Student: What surface does this minibinder cover on its target, the ABM domain-containing protein from Rhodobacterales?

The target sequence is: MTKTVVEVVTFKLNPGVSDADYVAASQKTESFIGAMRGFIDRRLSKGEDGTWMDYVVWADMTAAQDASAQFEQAECAADLMQMIDPKTLMMRHEHQMWTMSPASAMG

The starting binder is: SIAEALIAKLSPETKAKVEAIVKEFHEINKDHLKAHPNMAFLFKIALKAYVRKQLPKEVVKKSWKGVEALINKLANELLKKLFQ

Predicted starting complex, target first:
């Protein structure tokens, strides 16, 4: 059984926040999050209804939980969160059951 | 505690303003937060950012660590009451 955990966060932005501003703020968290123990991958996307998804892959649940505690204390996290409408914020953890990539498809 | 010492250095005016902002933010968001308790840490981050924007820049420059300690205290008390 894989220990790998996916953290899915969905939200809408506050009025007046541009897509480019949110992407730029997200990019400022790159080195902070990328240095965390157990970080594997992160993707940010926006749906046609204006709902964003921040999708993060962690080595295990403990890594995800430790990351939440560190994120809470970071200024770059505060800059990012001020752009989000808190009433739309959803978060869940899921077990990664299967994945595929171009290298896996070739091999 | 260090947090109590930092909070004690804040002016009564700053304390009152922070308390009012925190209460307002909580009232606006509490129903969503009650339905989704795993997001409390994200709400605290958003709250700190919101307070920072509402305070005069001089207060933020001079006193942010004390303000942050007060926000943490107030938010934790409100969250505790919300989830009893």
């Amino acid at each position: 059984m894989t220990k790998t955990v996916v953290e899915v966060v969905t939200f809408k932005l506050n009025p007046g926040v541009s897509d480019a501003d949110y992407v730029a703020a997200s990019q400022k968290t790159e080195s902070f999050i990328g240095a965390m123990r157990g970080f594997i991958d992160r993707r940010l996307s926006k749906g046609e209804d204006g709902t964003w998804m921040d999708y993060v892959v962690w080595a295990d649940m403990t890594a995800a939980q430790d990351a939440s505690a560190q994120f809470e204390q970071a200024e770059c996290a505060a800059d990012l969160m001020q752009m989000i409408d808190p009433k739309t914020l959803m978060m869940r953890h899921e077990h990664q059951m299967w994945t595929m990539s171009p290298a896996s498809a070739m091999g | 505690s260090i947090a109590e010492a930092l909070i004690a250095k804040l002016s009564p005016e700053t304390k009152a303003k922070v308390e009012a902002i925190v209460k307002e933010f909580h009232e606006i968001n509490k129903d969503h937060l009650k339905a989704h308790p795993n997001m409390a840490f994200l709400f605290k981050i958003a709250l700190k950012a919101y307070v920072r924007k509402q305070l005069p820049k001089e207060v933020v420059k001079k006193s942010w660590k004390g303000v942050e300690a007060l926000i943490n205290k107030l938010a934790n008390e409100l969250l505790k009451k919300l989830f009893q």

Tutor: It covers a hydrophobic patch formed by target F71, M81, P86, L89 and M91, bordered by acidic E72 and the backbone running from P86 to M91. The binder uses its second helix (including positions 25 to 32), a loop, and its third helix (including 38 to 53). All structures and binding outcomes here are computed predictions, with no experimental measurement behind them.

Student: The starting binder is our template. What do N to I at position 29 and H to Y at position 32 do?

Tutor: Binder N29 rests on target P86, while H32 hydrogen-bonds to the backbone of target K87 and L89. Predicted binding is greatly reduced. The mutant has no reliable placement, perhaps because this stretch of backbone needs well-positioned polar partners.

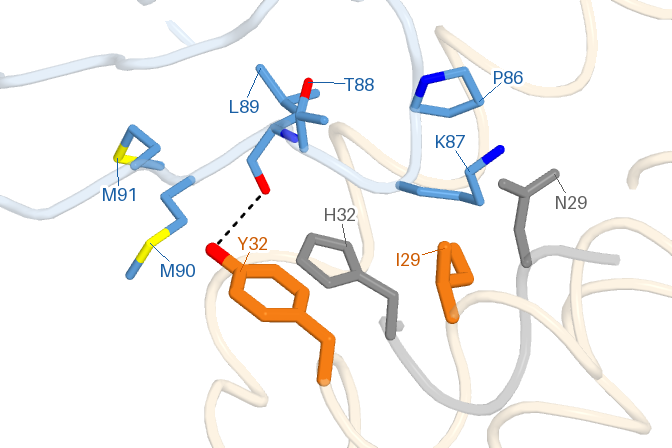
Mutations N to I at position 29 and H to Y at position 32, with old side chains gray, new ones orange and target P86 to M91 blue. Here and below, any dashes link polar atoms that lie close in one sampled model; the text goes by what most predictions agree on, which may be fewer bonds.

Student: What about N to Q at position 29 with F to H at position 41?

Tutor: N29 touches target P86, and F41 lies against target S68 and M91. Predicted binding is improved, making this the template. The longer Q29 hydrogen-bonds to the backbone of target P86 and L89, and H41 bonds to target E72. Either new bond could explain the gain.

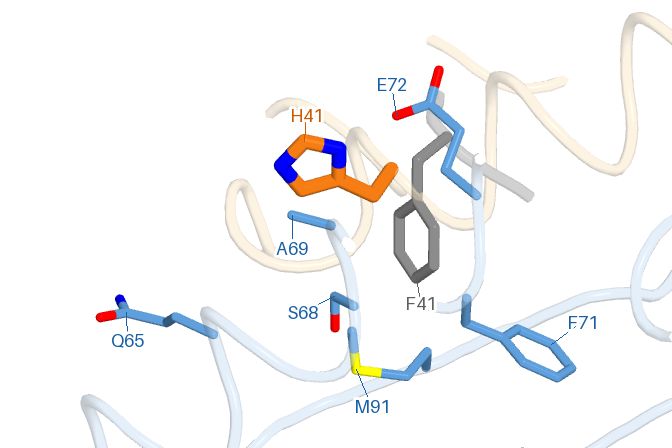
F to H at position 41, near target S68, E72 and M91.

Student: And H to F at position 41, with A to L at position 46?

Tutor: H41 bonds to target E72, while A46 only grazes target M81, P86 and L89. The modelled interface deteriorates sharply. F41 gives up the bond, and L46 presses against those three residues. Lost polarity or crowding may be responsible.

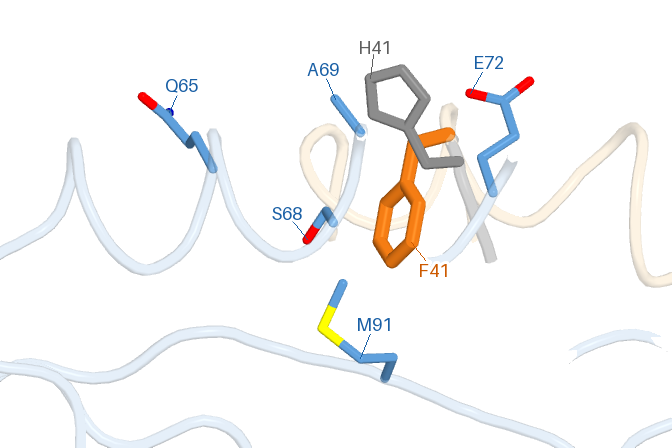
H to F at position 41, beside target S68, E72 and M91.

Student: How about I to R at position 45, A to K at position 49 and R to P at position 52?

Tutor: I45 covers target F71, E72, A77 and M81, A49 meets target M81 and Q82, and R52 brushes that glutamine. Predicted binding is severely reduced. No dependable pose emerges. Charges on a hydrophobic patch and proline within a helix are both plausible causes.

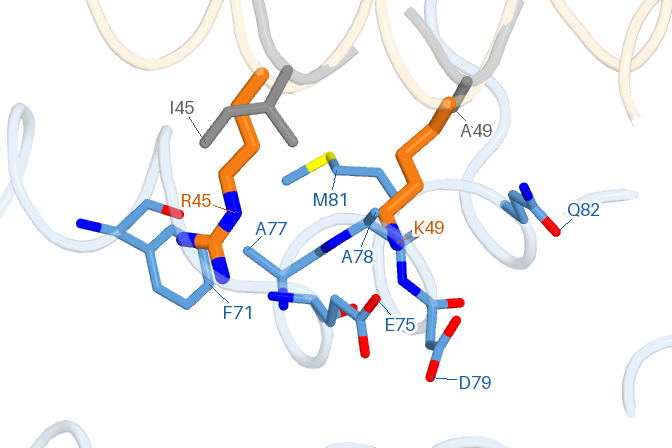
I to R at position 45 and A to K at position 49, overlaid on the template's pose near target F71, M81 and Q82.

Student: What follows from Q to V at position 29 and I to V at position 45?

Tutor: Q29 bonds to the target backbone, and I45 sits against target F71 and M81. Predicted binding is reduced. The binder shifts, with V45 keeping the same neighbours and V29 merely touching target P86. Valine's side chain cannot hydrogen-bond, which probably matters at 29.

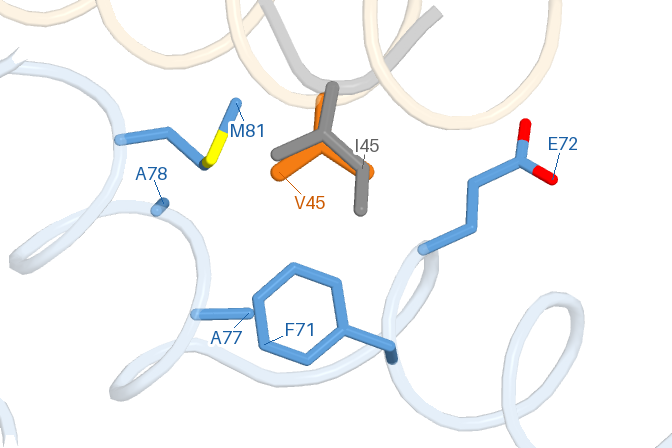
I to V at position 45, among target F71, E72, A77 and M81.

Student: Take Q to M at position 29 and H to D at position 41.

Tutor: The template's Q29 bonds to the target backbone and its H41 to target E72. Here the modelled interface deteriorates. M29 touches target P86 and K87 without bonding, and D41 hardly reaches target S68. The nearby glutamate may also repel aspartate.

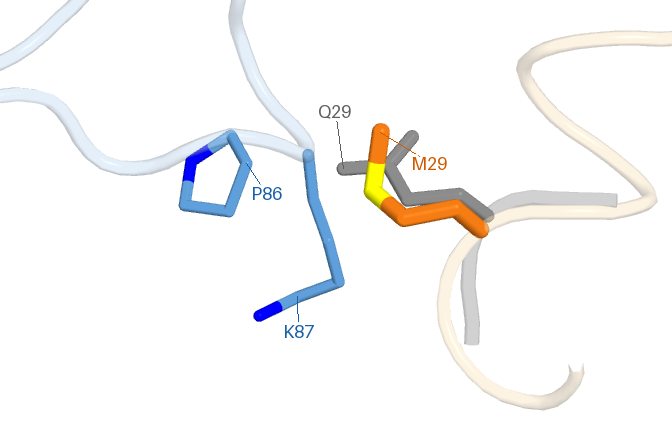
Q to M at position 29 near target P86 and K87, with the old binder overlaid on the new pose.

Student: What of H to R at position 41 with K to N at position 53?

Tutor: H41 contacts target S68, A69 and E72, while K53 skims target N14 and Q82. This mutant improves predicted binding and becomes the template. R41 forms a salt bridge with target E72 as binder K44 loses its own, and N53 remains peripheral. These contacts do not clearly explain the gain.

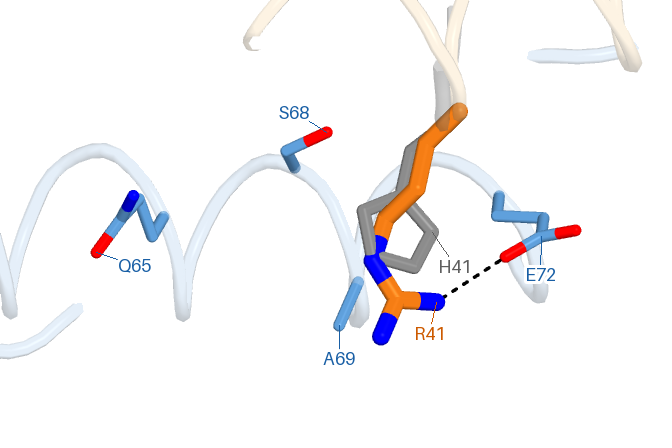
H to R at position 41, facing target S68, A69 and E72.

Student: And N to D at position 38 with I to M at position 45?

Tutor: N38 hydrogen-bonds to target H93, and I45 touches target F71, E72 and M81. Predicted binding is essentially unchanged, so the template stays. D38 keeps the bond and M45 adds target A77, suggesting that both preserve the existing fit.

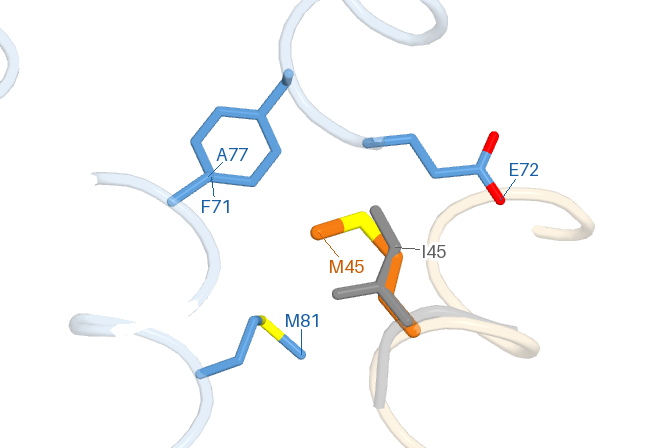
I to M at position 45, against target F71, E72, A77 and M81.

Student: Suppose I to M at position 45 comes with R to H at position 41.

Tutor: I45 has those same neighbours, and R41 pairs with target E72. The modelled interface improves, and both mutations carry forward. M45 reaches target A77, H41 bonds to target E72, and binder K44 regains its salt bridge. Histidine may share the glutamate more readily than arginine does, though neither mutation is tested alone.

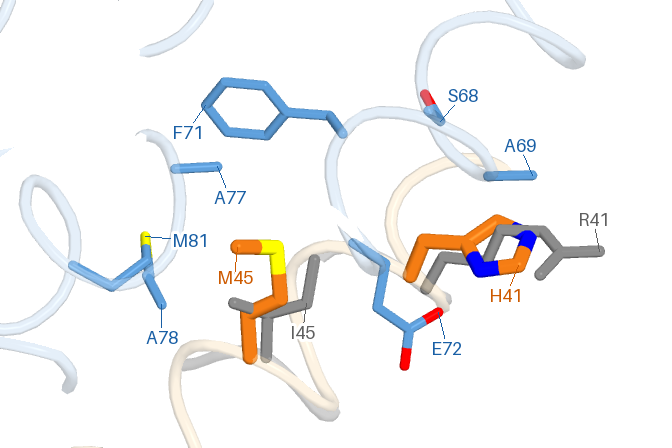
I to M at position 45 and R to H at position 41, around target S68, F71, E72 and M81.

Student: What happens with M to F at position 45 and R to N at position 52?

Tutor: M45 lies on the patch around target F71, and R52 grazes target Q82. Predicted binding is reduced. N52 stays marginal, while F45 adds target A78 and binder K44 loses its salt bridge. The rigid ring may disturb the arrangement around target E72.

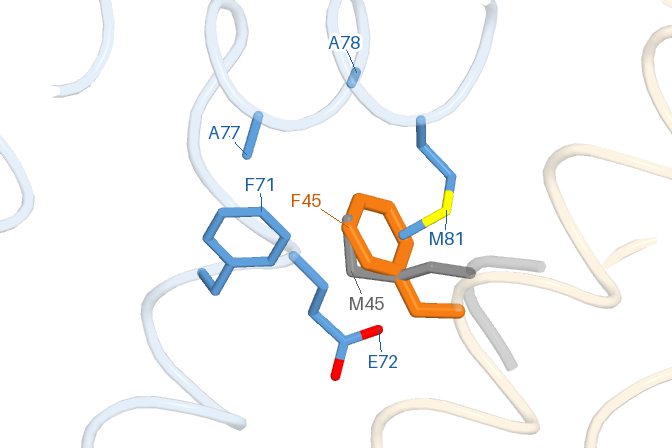
M to F at position 45, by target F71, E72, A78 and M81.

Student: How do H to R at position 32 and H to N at position 41 fare?

Tutor: H32 bonds to the backbone of target M91, and H41 to target E72. The modelled interface deteriorates. R32 bonds instead to the backbone of target K87, and N41 to target S68, possibly poorer substitutes for the original links.

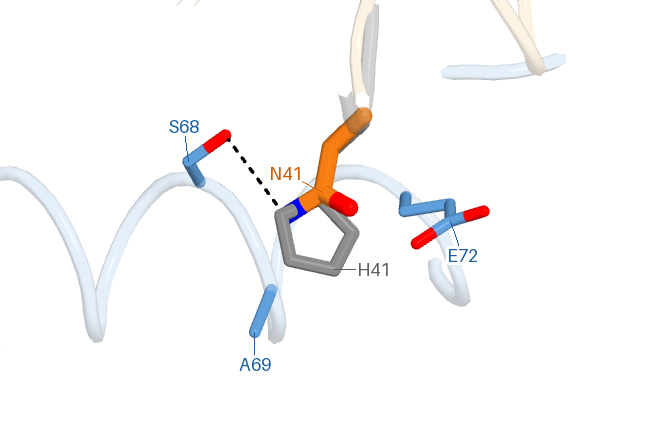
H to N at position 41, near target S68, A69 and E72.

Student: Consider F to L at position 25, A to G at position 49 and Y to E at position 50.

Tutor: F25 touches target P86, Y50 touches target P86 and K87, and A49 skims target M81, Q82 and P86. Predicted binding is greatly improved, giving a new template. L25 meets target P86 and K87, E50 retains the proline contact, and G49 scarcely touches anything. Binder L42 gains target V9, M81 and L89 while leaving F71. Smaller side chains may let the helices settle better, but no single mutation can take the credit.

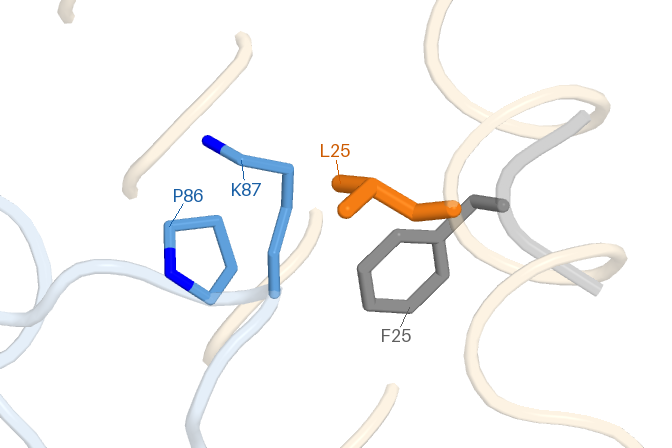
F to L at position 25, beside target P86 and K87.

Student: What about H to R at position 32 with L to I at position 42?

Tutor: H32 bonds to the backbone of target M91, and L42 nestles among target V9, M81, L89 and M91. Predicted binding stays about level, and the template is kept. R32 bonds to the backbone of target K87 and L89, while I42 keeps its partners except target M81. Similar chemistry seems to suffice here.

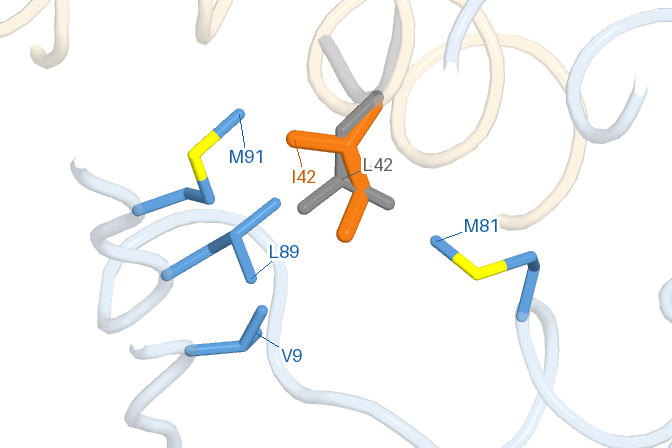
L to I at position 42, among target V9, M81, L89 and M91.

Student: And K to I at position 48 with N to L at position 53?

Tutor: In this template, K48 forms a salt bridge with target E72, and N53 hydrogen-bonds to both the side chain and backbone of target Q82. The modelled interface deteriorates markedly. I48 finds no stable partner and L53 makes only glancing contact, so the lost polar links are the likely cost.

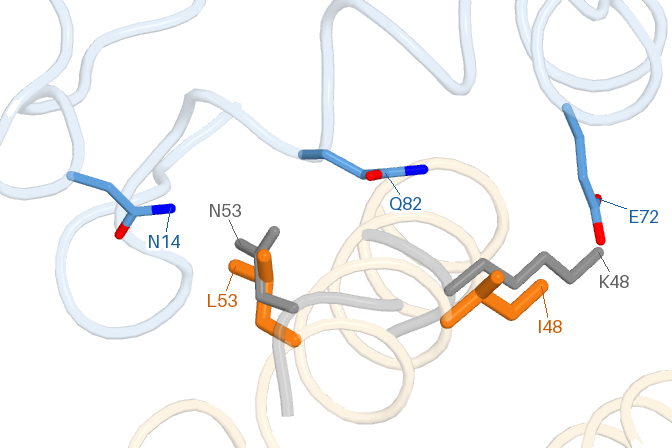
K to I at position 48 and N to L at position 53, with target N14, E72 and Q82.

Student: What comes of H to N at position 41 and G to N at position 49?

Tutor: H41 bonds to target E72, and G49 lies just within reach of target M81 and Q82. There is a large reduction in predicted binding. N41 switches its bond to target S68, while N49 bonds to the backbone of target A78. That addition may not repay the lost glutamate bond or the extra bulk.

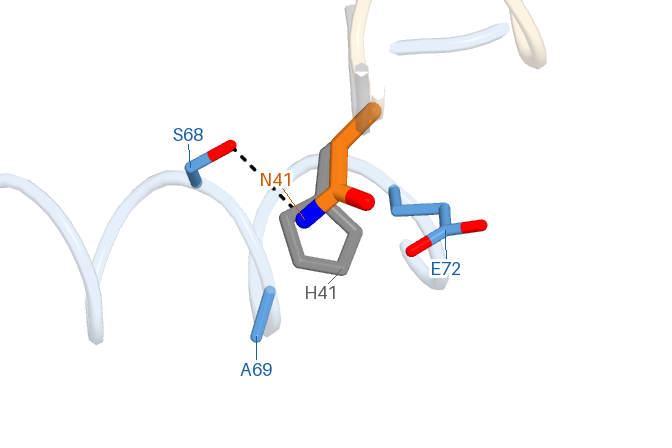
H to N at position 41, alongside target S68, A69 and E72.

Student: How about I to N at position 28 and L to S at position 42?

Tutor: I28 leans on target K87, and L42 occupies the hydrophobic patch. Predicted binding is drastically reduced. The mutant cannot be placed with confidence, plausibly because small polar side chains remove nonpolar packing.

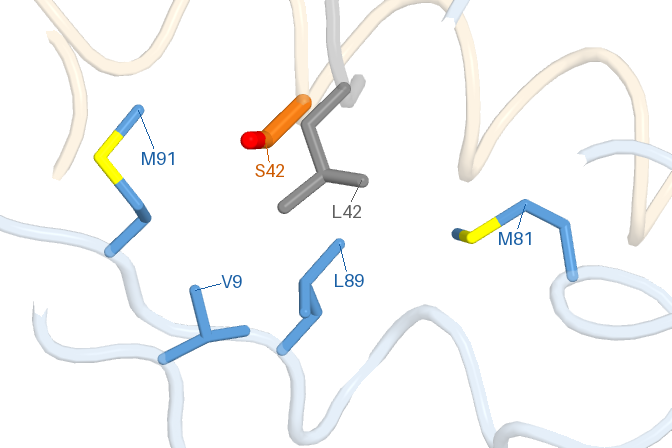
L to S at position 42, with target V9, M81, L89 and M91.

Student: What do L to Q at position 25 and H to E at position 36 give?

Tutor: L25 covers target P86 and K87, and the loop's H36 touches target R92. The modelled interface deteriorates substantially. Q25 keeps only the proline contact, and E36 bonds to the backbone of target H93. Binder Q29 and H32 lose backbone bonds to target K87 and M91, respectively, which may outweigh that gain.

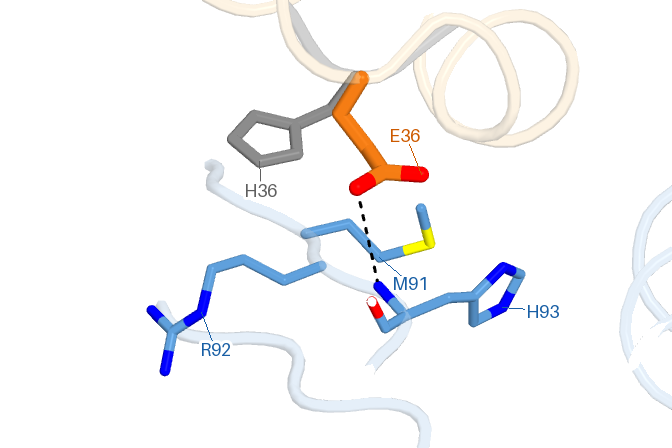
H to E at position 36, near target M91, R92 and H93.

Student: And K to R at position 44 with N to K at position 53?

Tutor: K44 pairs with target E72, and N53 bonds to target Q82. This mutant reduces predicted binding. R44 preserves the salt bridge, whereas K53 turns to target N14, so leaving the glutamine looks the likelier cause.

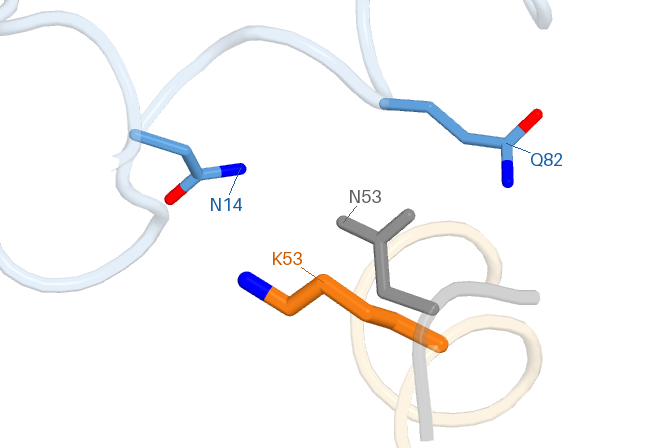
N to K at position 53, with target N14 and Q82.

Student: What about I to W at position 28 and K to D at position 48?

Tutor: I28 touches target K87, and K48 pairs with target E72. Predicted binding is strongly reduced. W28 bonds to the backbone of target K87 as binder Q29 loses that bond, and D48 has no lasting contact. Replacing a salt bridge with like charges probably contributes.

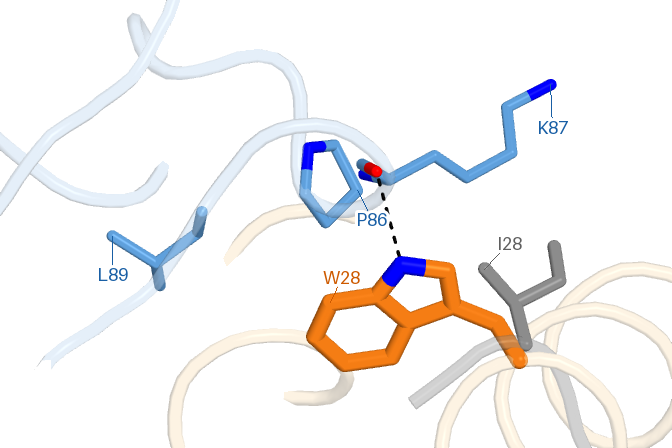
I to W at position 28, near target P86, K87 and L89.

Student: Which design ranks best overall?

Tutor: The template carrying L25, Q29, H41, M45, G49, E50 and N53 does. Its interface is confidently modelled, and predicted binding is greatly improved over the start.

Its sequence is: SIAEALIAKLSPETKAKVEAIVKELHEIQKDHLKAHPNMAHLFKMALKGEVRNQLPKEVVKKSWKGVEALINKLANELLKKLFQ

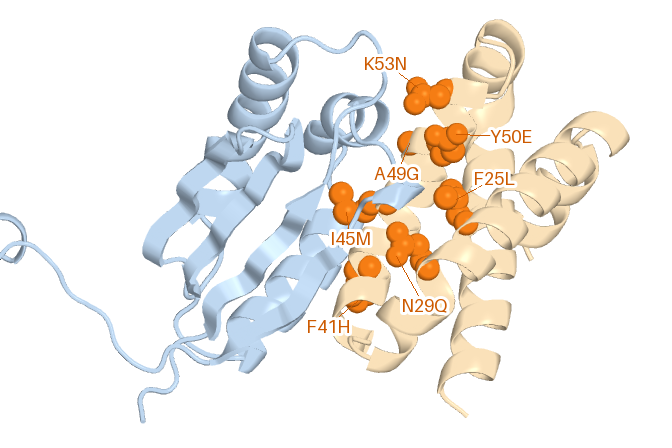
The final complex, with target pale blue, binder pale orange and side chains that differ from the start as orange spheres.

Student: So what does this target want from a binder?

Tutor: The predictions favor a hydrophobic centre with a polar rim. Centrally, binder M39, L42 and M45 cover target V9, F71, M81, L89 and M91, with isoleucine apparently tolerated at 42. Binder L25 and I28 provide nonpolar cover around target P86 and K87.

At the rim, they favor binder Q29 and H32 bonding to the target backbone, N38 bonding to target Q65 and H93, and N53 bonding to target Q82. Target E72 is best served by histidine at 41 and positive side chains at 44 and 48.

Because the mutations come in groups, the individual warnings are inferences. The predictions argue against acids at 41 or 48, nonpolar residues at 29 or 53, extra bulk at 46 or 49, proline within the third helix, and small polar or charged side chains in the hydrophobic centre.